Side-chain replacements in a minibinder against a fimbrin CH domain

The target was a calponin-homology (CH) domain of fimbrin from Dictyostelium discoideum.

Target sequence: PIADADIVNWTNSKLSAAGKKQISGFKDSTISTGIPILDVIEAVRPGSVDPALVATSGSAEDNLLNAKLAVSTARKVGAVVFALPEDIVEVKPKMVLTLFASLWQVEM

Starting minibinder, 79 residues: GLTAADRRRAFRIAADHFSLNPILGFLRVLKGFKPDALDEPGSEEAQRQFEDAIEELDAAAEDEDPEAAEELRRILAKR

Here is the predicted structure of the unmutated complex.
Amino acid sequence: PIADADIVNWTNSKLSAAGKKQISGFKDSTISTGIPILDVIEAVRPGSVDPALVATSGSAEDNLLNAKLAVSTARKVGAVVFALPEDIVEVKPKMVLTLFASLWQVEM
Amino acid sequence: GLTAADRRRAFRIAADHFSLNPILGFLRVLKGFKPDALDEPGSEEAQRQFEDAIEELDAAAEDEDPEAAEELRRILAKR
């Protein structure tokens, strides 16, 4: 059986391999930016995320734009995504977990 | 059939209340599924796929949270 920690560790292996900051878990406030999710999607499918579309200000408006991009891009690469952009921005841990888990399943 | 909102609510109940491994099984069964597509006319196959997957999830995880499983069954009864 797969534990939550296995999904965290997989996520961080993708982030680390790409030279990106790791997350502390599915409650990590940096997730609200949408950027960790976008970085994992890019690591899973190189070329899937246009860096010009990724907003970096940290504003609520920009975070929501990134979260919408993350949901649409995750679906495009084959992930089953029930998470809403709001779940990402608000860092709903169970919905964030399922999003990362569905990306893990794309790679498998 | 169920609306996209009902399907999302059903999944959220499951994700909030059931352990990870039944959720992973559910997601695997739905590989390639686009939750919003079921609002389109003619999406009966996708509706059946979702309903079958959620019933299997319910059967696998019912003992974990019987109240959540009952609510999930109530949502399915709308179909």
């Amino acid at each position: 059986p797969i534990a939550d920690a296995d999904i965290v560790n997989w996520t961080n292996s993708k982030l680390s391999a790409a030279g990106k900051k790791q997350i502390s878990g599915f409650k990590d406030s940096t997730i609200s930016t949408g950027i960790p999710i976008l970085d994992v999607i890019e690591a899973v499918r190189p070329g899937s995320v246009d860096p010009a579309l990724v907003a970096t200000s940290g504003s609520a408006e920009d975070n929501l734009l990134n979260a919408k991009l993350a949901v649409s891009t995750a679906r495009k690469v084959g992930a089953v995504v029930f998470a809403l952009p709001e779940d990402i921005v608000e860092v709903k841990p169970k919905m964030v977990l399922t999003l990362f888990a569905s990306l893990w399943q794309v790679e498998m | 059939g169920l609306t996209a909102a009902d399907r999302r609510r059903a999944f959220r109940i499951a994700a909030d209340h059931f352990s990870l491994n039944p959720i992973l099984g559910f997601l695997r069964v739905l590989k390639g599924f686009k939750p919003d597509a079921l609002d389109e006319p003619g999406s009966e196959e996708a509706q059946r796929q979702f309903e079958d997957a959620i019933e299997e999830l319910d059967a696998a995880a019912e003992d974990e949270d019987p109240e959540a499983a009952e609510e999930l069954r109530r949502i399915l009864a709308k179909r």

All structures and binding outcomes were computed, not measured, with designs compared by a model's score for the interface.

The first mutant changed binder Ala15 to Val and Lys31 to Arg, and it underperformed the starting design in silico. Ala15, in helix 1, had only grazed target Lys94, Met95 and Thr98, whereas valine rested against them and made a backbone hydrogen bond to Lys94. Loop residue 31 traded a faint contact with target Val80 for packing against Val106 and a hydrogen bond to the Gln105 backbone. Binder Leu20 reached target Ile7, but binder Leu24 left target Trp104, which may have outweighed the additions. The starting design remained the running best.

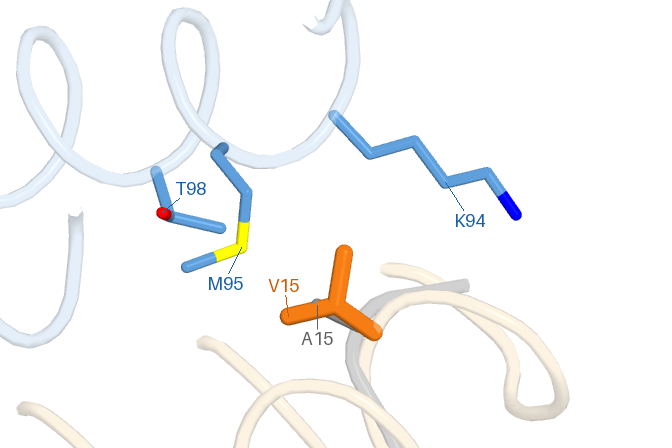
Ala15 to Val beside target Lys94, Met95 and Thr98, with the old side chain gray, the new one orange and target residues blue. In every panel, a dashed line is a polar contact in that particular model; a bond that most other predictions lack is treated as absent in the text.

Replacing Leu20 with Val and Lys31 with Ile made predicted binding much weaker. Leu20, in helix 2, had covered target Ile2, Ala3 and Leu97, and the mutant could not be placed reliably on the target. Valine may be too short to span that nonpolar patch, although the loop replacement near target Val80 could share the blame.

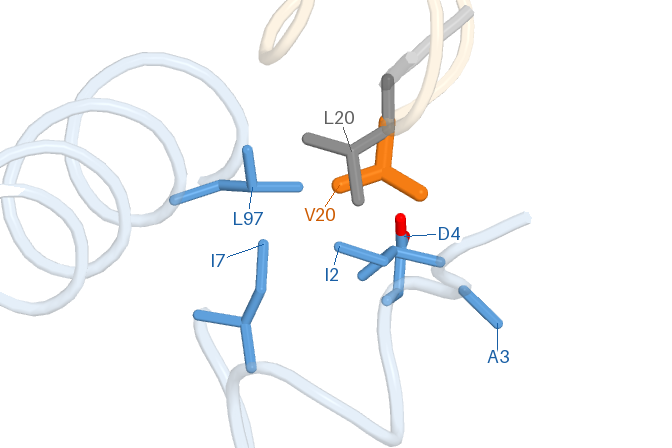
Leu20 to Val among target Ile2, Ala3, Asp4, Ile7 and Leu97.

Pro35 to Gln, in helix 3, brought a large predicted loss. The proline ring had lain against target Phe82, and no dependable complex emerged with glutamine. A flexible, polar side chain probably suits that aromatic surface poorly, and it also gives up proline's restraint on the backbone.

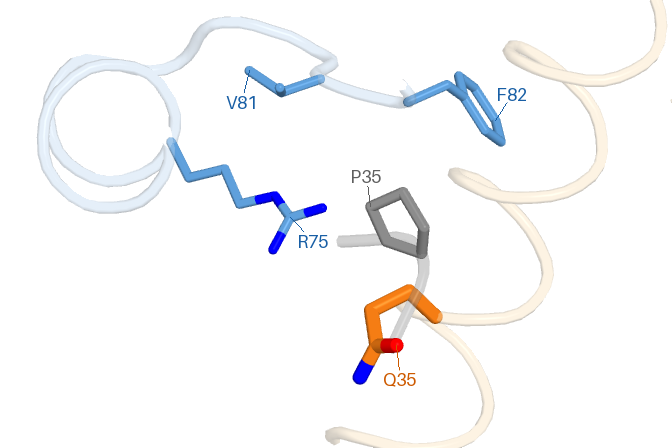
Pro35 to Gln, overlaid on the earlier design's pose, with target Arg75, Val81 and Phe82.

The Phe11 to Gln mutant was far inferior by the score. From helix 1, Phe11 had bridged target Phe82, Met95 and Thr98, and without it the binder's position became uncertain. An amide is presumably a poor substitute for a broad ring on this largely nonpolar surface.

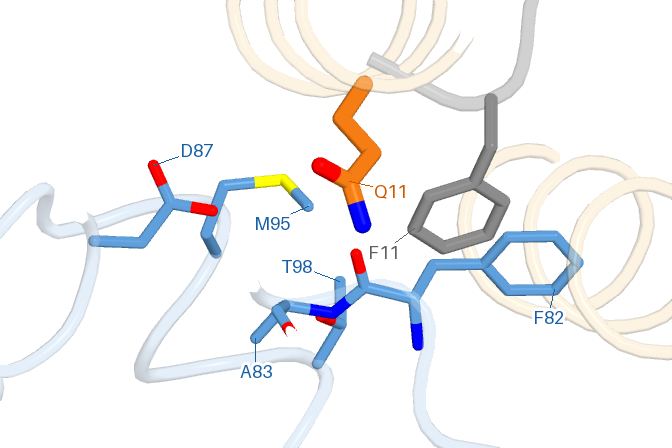
Phe11 to Gln, overlaid on the earlier design's pose, with target Phe82, Ala83, Asp87, Met95 and Thr98.

Arg12 to Met together with Phe26 to Tyr was predicted to diminish binding sharply. Arg12, in helix 1, had formed a salt bridge with target Asp87 and leaned on Met95, while Phe26, in helix 2, had met target Phe82. The mutant gave no trustworthy binding geometry. Losing the charge pair or bringing a hydroxyl into nonpolar packing could each have been responsible.

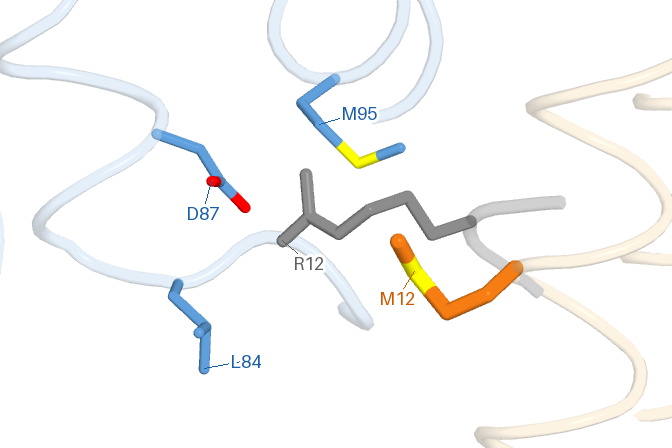
Arg12 to Met with target Leu84, Asp87 and Met95.

With Phe11 to Leu, the design underperformed the running best by a wide margin in silico. Leucine kept the position hydrophobic, yet no convincing arrangement replaced the ring's contacts with target Phe82, Met95 and Thr98. This suggested that size and shape mattered here as well as nonpolar character.

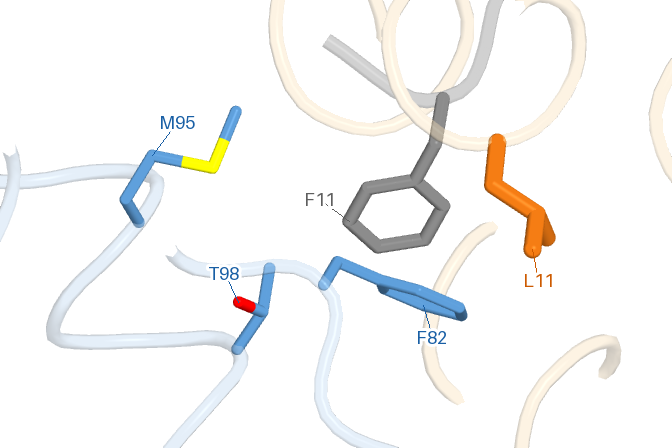
Phe11 to Leu with target Phe82, Met95 and Thr98.

Arg8 to Leu and Arg12 to Met, both in helix 1, gave much weaker predicted binding. Arg8 had touched target Leu84 while lying near the like charge of target Arg75. Leucine would remove that repulsion, but methionine could not keep the salt bridge to target Asp87, and the complex was not modelled with confidence. Both mutants carrying Met12 fared badly, which pointed to the salt bridge without isolating it.

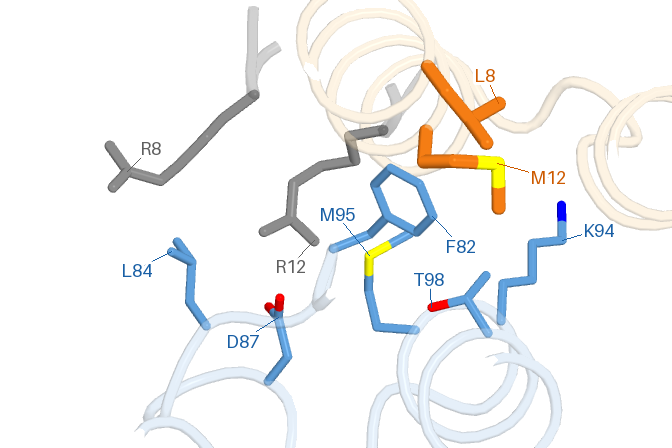
Arg8 to Leu and Arg12 to Met with target Phe82, Leu84, Asp87, Lys94, Met95 and Thr98.

Arg28 to Lys, in helix 2, outperformed the starting design in silico. Both side chains are positive, and each only brushed target Gln105. Binder Lys31 newly settled against Gln105, so the slimmer lysine may have helped by making room for a neighbor. This mutant became the running best, and Lys28 was carried forward.

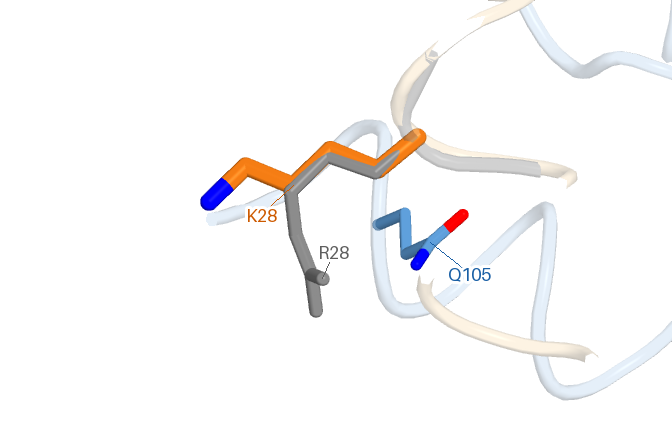
Arg28 to Lys beside target Gln105.

Changing Leu27 to Tyr caused a large predicted loss. Leu27, in helix 2, had fitted against target Val80 and Phe82, and the tyrosine mutant had no well-defined placement. The longer, rigid side chain and its hydroxyl probably could not be accommodated in a nonpolar space that suited leucine.

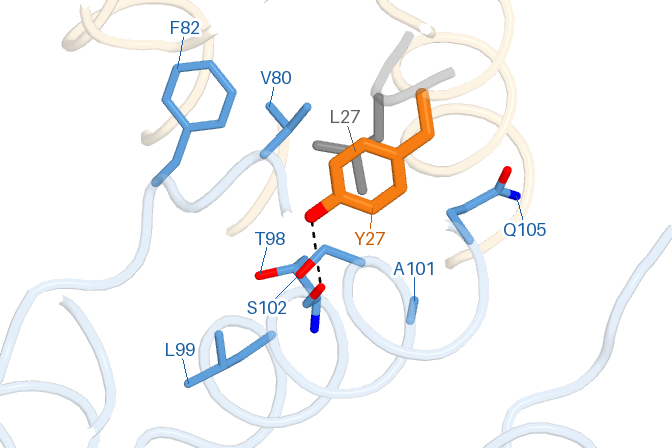
Leu27 to Tyr among target Val80, Phe82, Thr98, Leu99, Ala101, Ser102 and Gln105.

For Lys34 to Asp, in the loop before helix 3, predicted binding was stronger. Lysine had made no lasting contact, whereas aspartate formed a salt bridge with target Arg75, a likely source of the gain. Nearby, binder Phe33 and Pro35 regained contacts with target Phe82 seen in the starting design, and Pro35 also reached Val81. In exchange, binder Leu30, Lys31 and Leu38 lost their packing against target Val80, Gln105 and Phe82, respectively. Asp34 joined Lys28 in the running best.

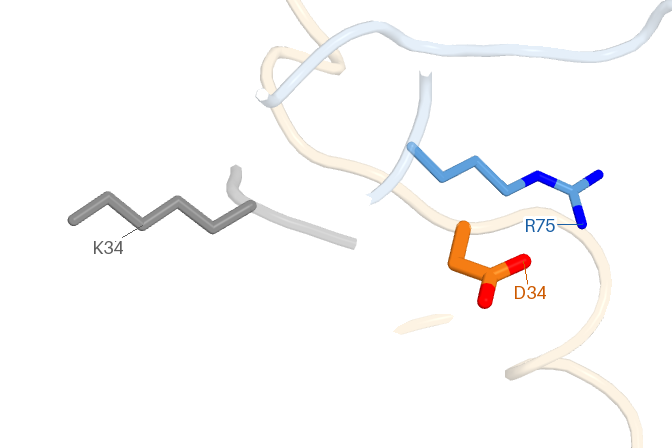
Lys34 to Asp beside target Arg75, with the old binder overlaid on the new pose.

A mutant combining Phe26 to Tyr with Gly32 to Met was far inferior by the score. Phe26 had adjoined target Phe82, and Gly32 had skimmed target Gly78 and Val80, but the mutant's binding mode was unresolved. Methionine may have crowded the loop or disfavored a backbone shape open to glycine. Tyr26 had now appeared in two large predicted losses, although never alone.

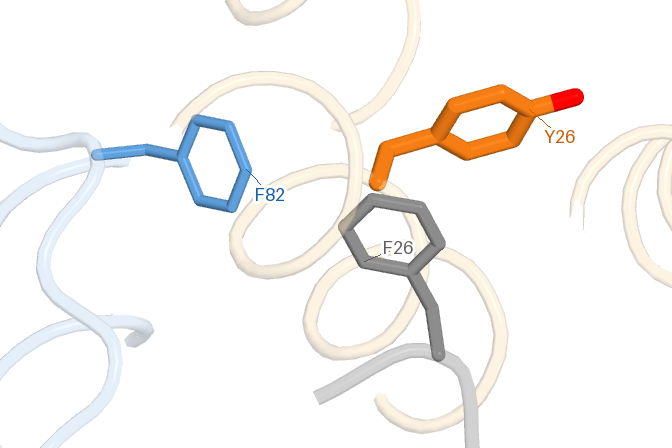
Phe26 to Tyr, overlaid on the earlier design's pose, with target Phe82.

Arg8 to Val was predicted to diminish binding greatly. In the running best, Arg8 had only light contact with target Phe82 and Leu84, and valine sat more firmly against Leu84. However, binder Leu20, Asn21 and Leu24 lost their packing against target Leu97, Ile2 and Trp104, respectively. Valine is beta-branched and less favorable in helices, so it may have shifted the binder at the expense of helix 2.

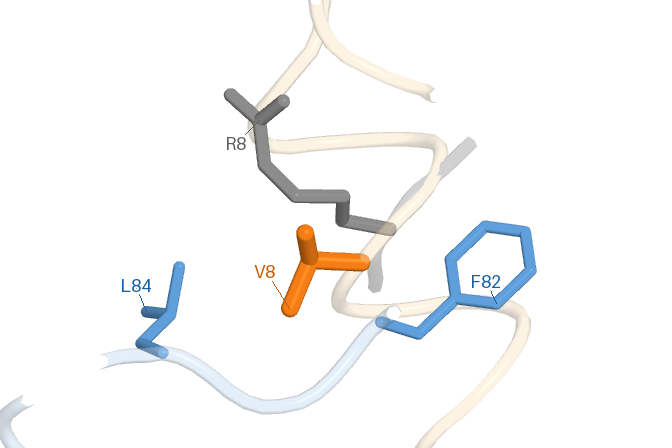
Arg8 to Val with target Phe82 and Leu84.

Arg7 to Ala in helix 1, paired with Asp58 to Ile in helix 4, produced a predicted gain. Neither original residue had steadily contacted the target. Ala7 just reached target Phe82, and Ile58 stayed out of contact. Binder Arg8 gained a hydrogen bond to the target Phe82 backbone and packing against Leu84, while binder Asp36 lost its salt bridge to target Arg75. Trimming residue 7 may have let Arg8 settle, but the two replacements were not tested separately. Both entered the running best.

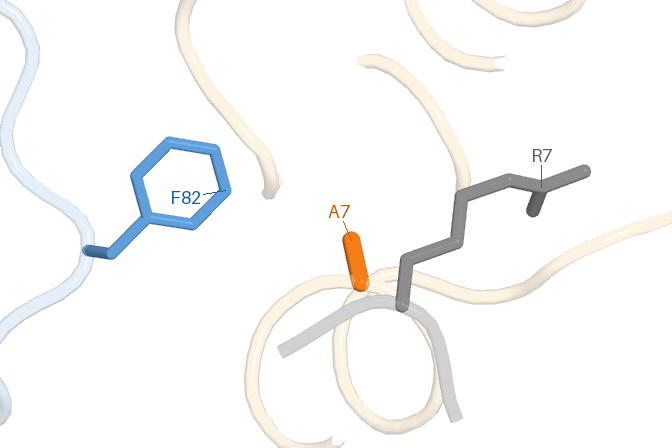
Arg7 to Ala beside target Phe82.

Phe50 to Tyr, in helix 4, heavily underperformed the running best in silico. Either ring contacted target Phe82, but with tyrosine, binder Arg8 lost its hold on target Phe82 and Leu84, and binder Leu20 left target Leu97. New contacts from binder Ala15, Leu20 and Leu30 to target Lys94, Ile7 and Val80, respectively, did not compensate. The added hydroxyl may have disturbed the close packing around target Phe82.

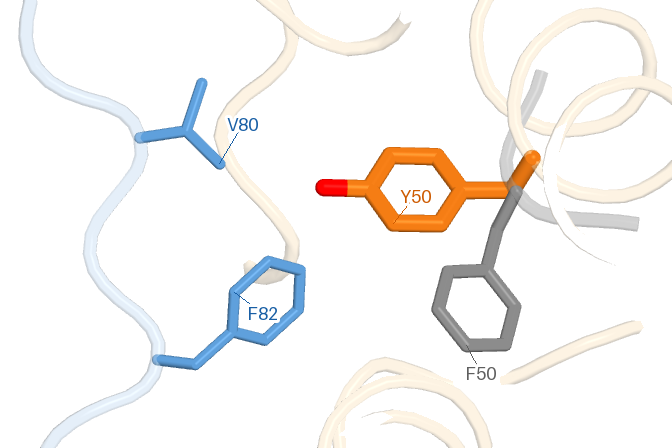
Phe50 to Tyr with target Val80 and Phe82.

Asp16 to Glu, in helix 1, left predicted binding essentially unchanged. The longer side chain kept the negative charge and turned a glancing contact with target Lys94 into closer packing, but no salt bridge appeared. The extra reach seemed to matter little, and Asp16 was retained.

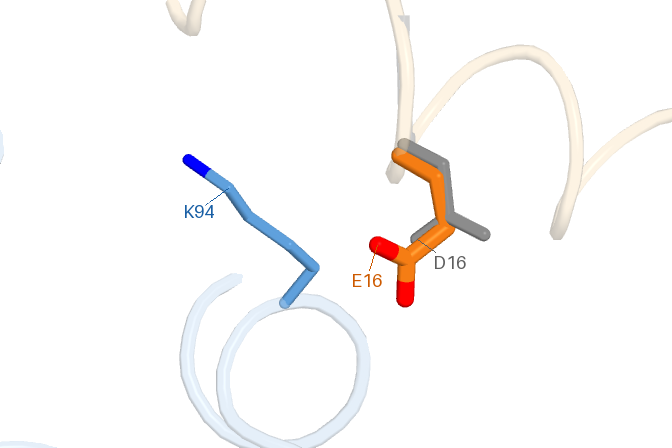
Asp16 to Glu beside target Lys94.

Asp34 to Arg with Phe50 to Leu resulted in a large predicted loss. Arg34 gave up the salt bridge and packing with target Arg75, whose charge it now shared, and the smaller Leu50 no longer held target Phe82. Binder Arg8 lost its contacts with target Phe82 and Leu84, binder Leu24 left target Trp104, and binder Arg12 approached the like charge of target Lys92. Backbone hydrogen bonds from binder Ala15 and Phe18 to target Lys94 did not make up the difference. Either replacement could have driven the loss.

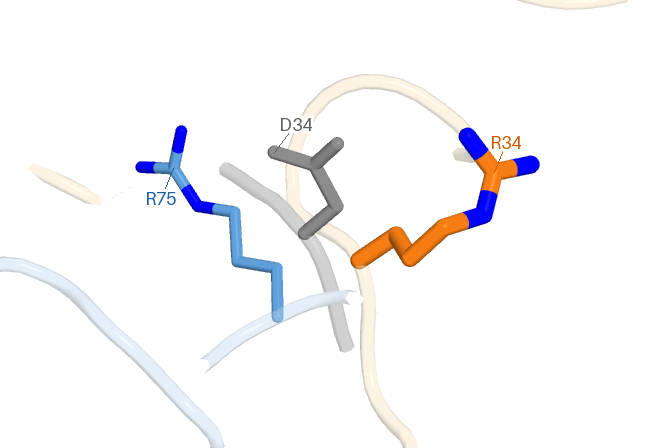
Asp34 to Arg beside target Arg75.

The Phe11 to Ile mutant was inferior to the running best by the score. Isoleucine kept contact with target Phe82 but not with Met95 or Thr98, and binder Phe33 also left Phe82. Binder Leu27 reached target Thr98, binder Lys28 made a backbone hydrogen bond to target Gln105, and binder Asp36 paired with target Arg75 again. As with glutamine and leucine, the smaller side chain apparently could not do the work of the ring.

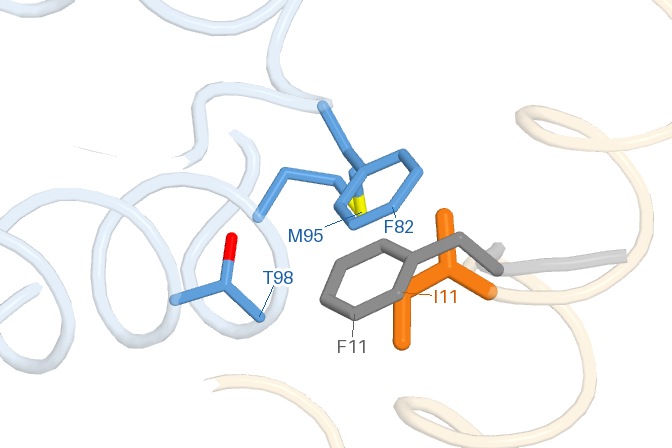
Phe11 to Ile with target Phe82, Met95 and Thr98.

Lys28 to His performed on a par with the running best in silico. Histidine, like lysine, made only marginal contact with target Gln105, consistent with a peripheral position that did not require a full positive charge. Lys28 stayed.

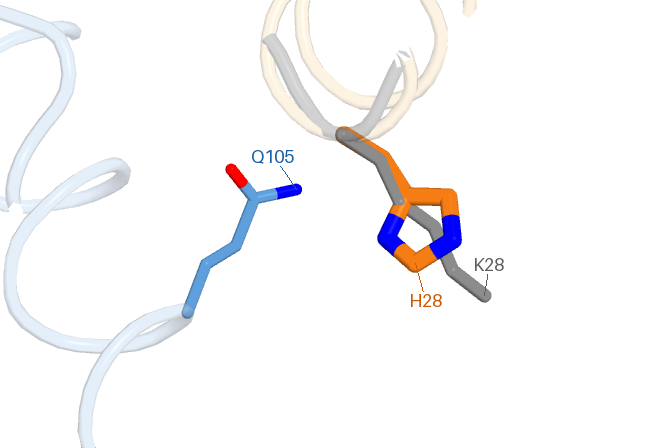
Lys28 to His beside target Gln105.

With Phe26 to Trp, predicted binding was weaker. Phenylalanine had rested against target Phe82, whereas tryptophan made no consistent target contact. The larger indole probably could not take up the same position, and Phe26 was kept.

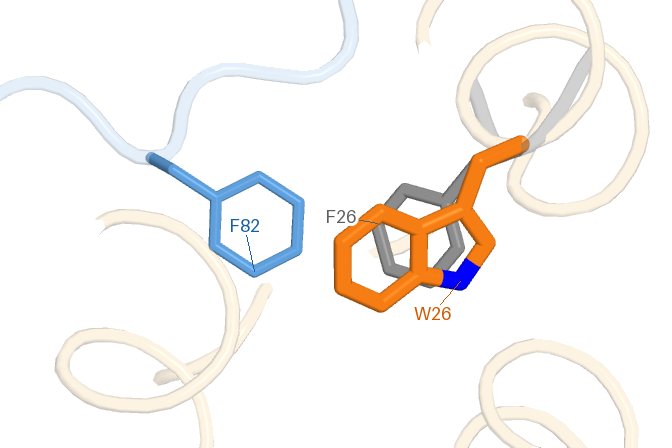
Phe26 to Trp beside target Phe82.

The best design overall carried Arg7 to Ala, Arg28 to Lys, Lys34 to Asp and Asp58 to Ile. It far outperformed the starting design in silico, and its interface was predicted with confidence.

Final sequence: GLTAADARRAFRIAADHFSLNPILGFLKVLKGFDPDALDEPGSEEAQRQFEDAIEELIAAAEDEDPEAAEELRRILAKR

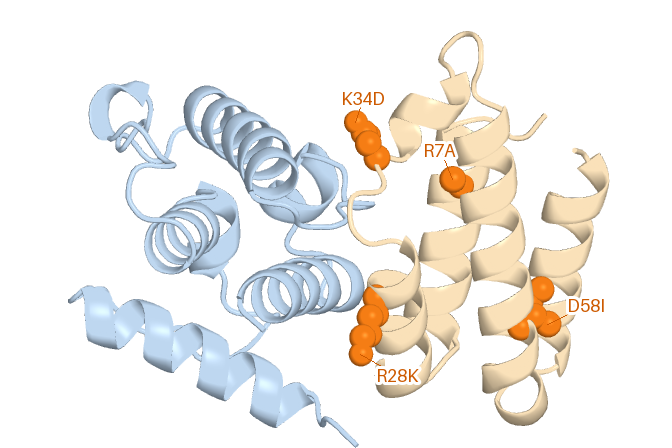
The final complex, with the target pale blue, the binder pale orange and the side chains that differ from the start as orange spheres.

The predictions favored a close nonpolar enclosure of target Phe82, built from binder Phe11, Phe26, Leu27, Leu30, Phe33, Pro35 and Phe50. Phenylalanine was preferred over every alternative tried at binder positions 11, 26 and 50, with Phe11 also spanning target Met95 and Thr98. A second patch joined binder Leu20, Asn21 and Leu24 to the target's first residues and to its Leu97, Trp104 and Gln105, through leucine packing and hydrogen bonds involving the backbone. Around these patches, the favored charges were complementary, with binder Asp34 facing target Arg75 and binder Arg12 facing target Asp87. Binder Arg8 was worth keeping despite its nearness to a like charge, position 28 did better with lysine or histidine than with arginine, and Ala7 and Ile58 were supported only as a pair.

The predictions argued against polar groups, extra bulk or smaller substitutes for phenylalanine around target Phe82. On the less certain evidence of paired replacements, they also disfavored shortening binder Leu20 or removing the charge of binder Arg12. A closer local contact, as with valine at binder position 8 or 15, brought no predicted benefit in mutants that lost established helix 2 packing.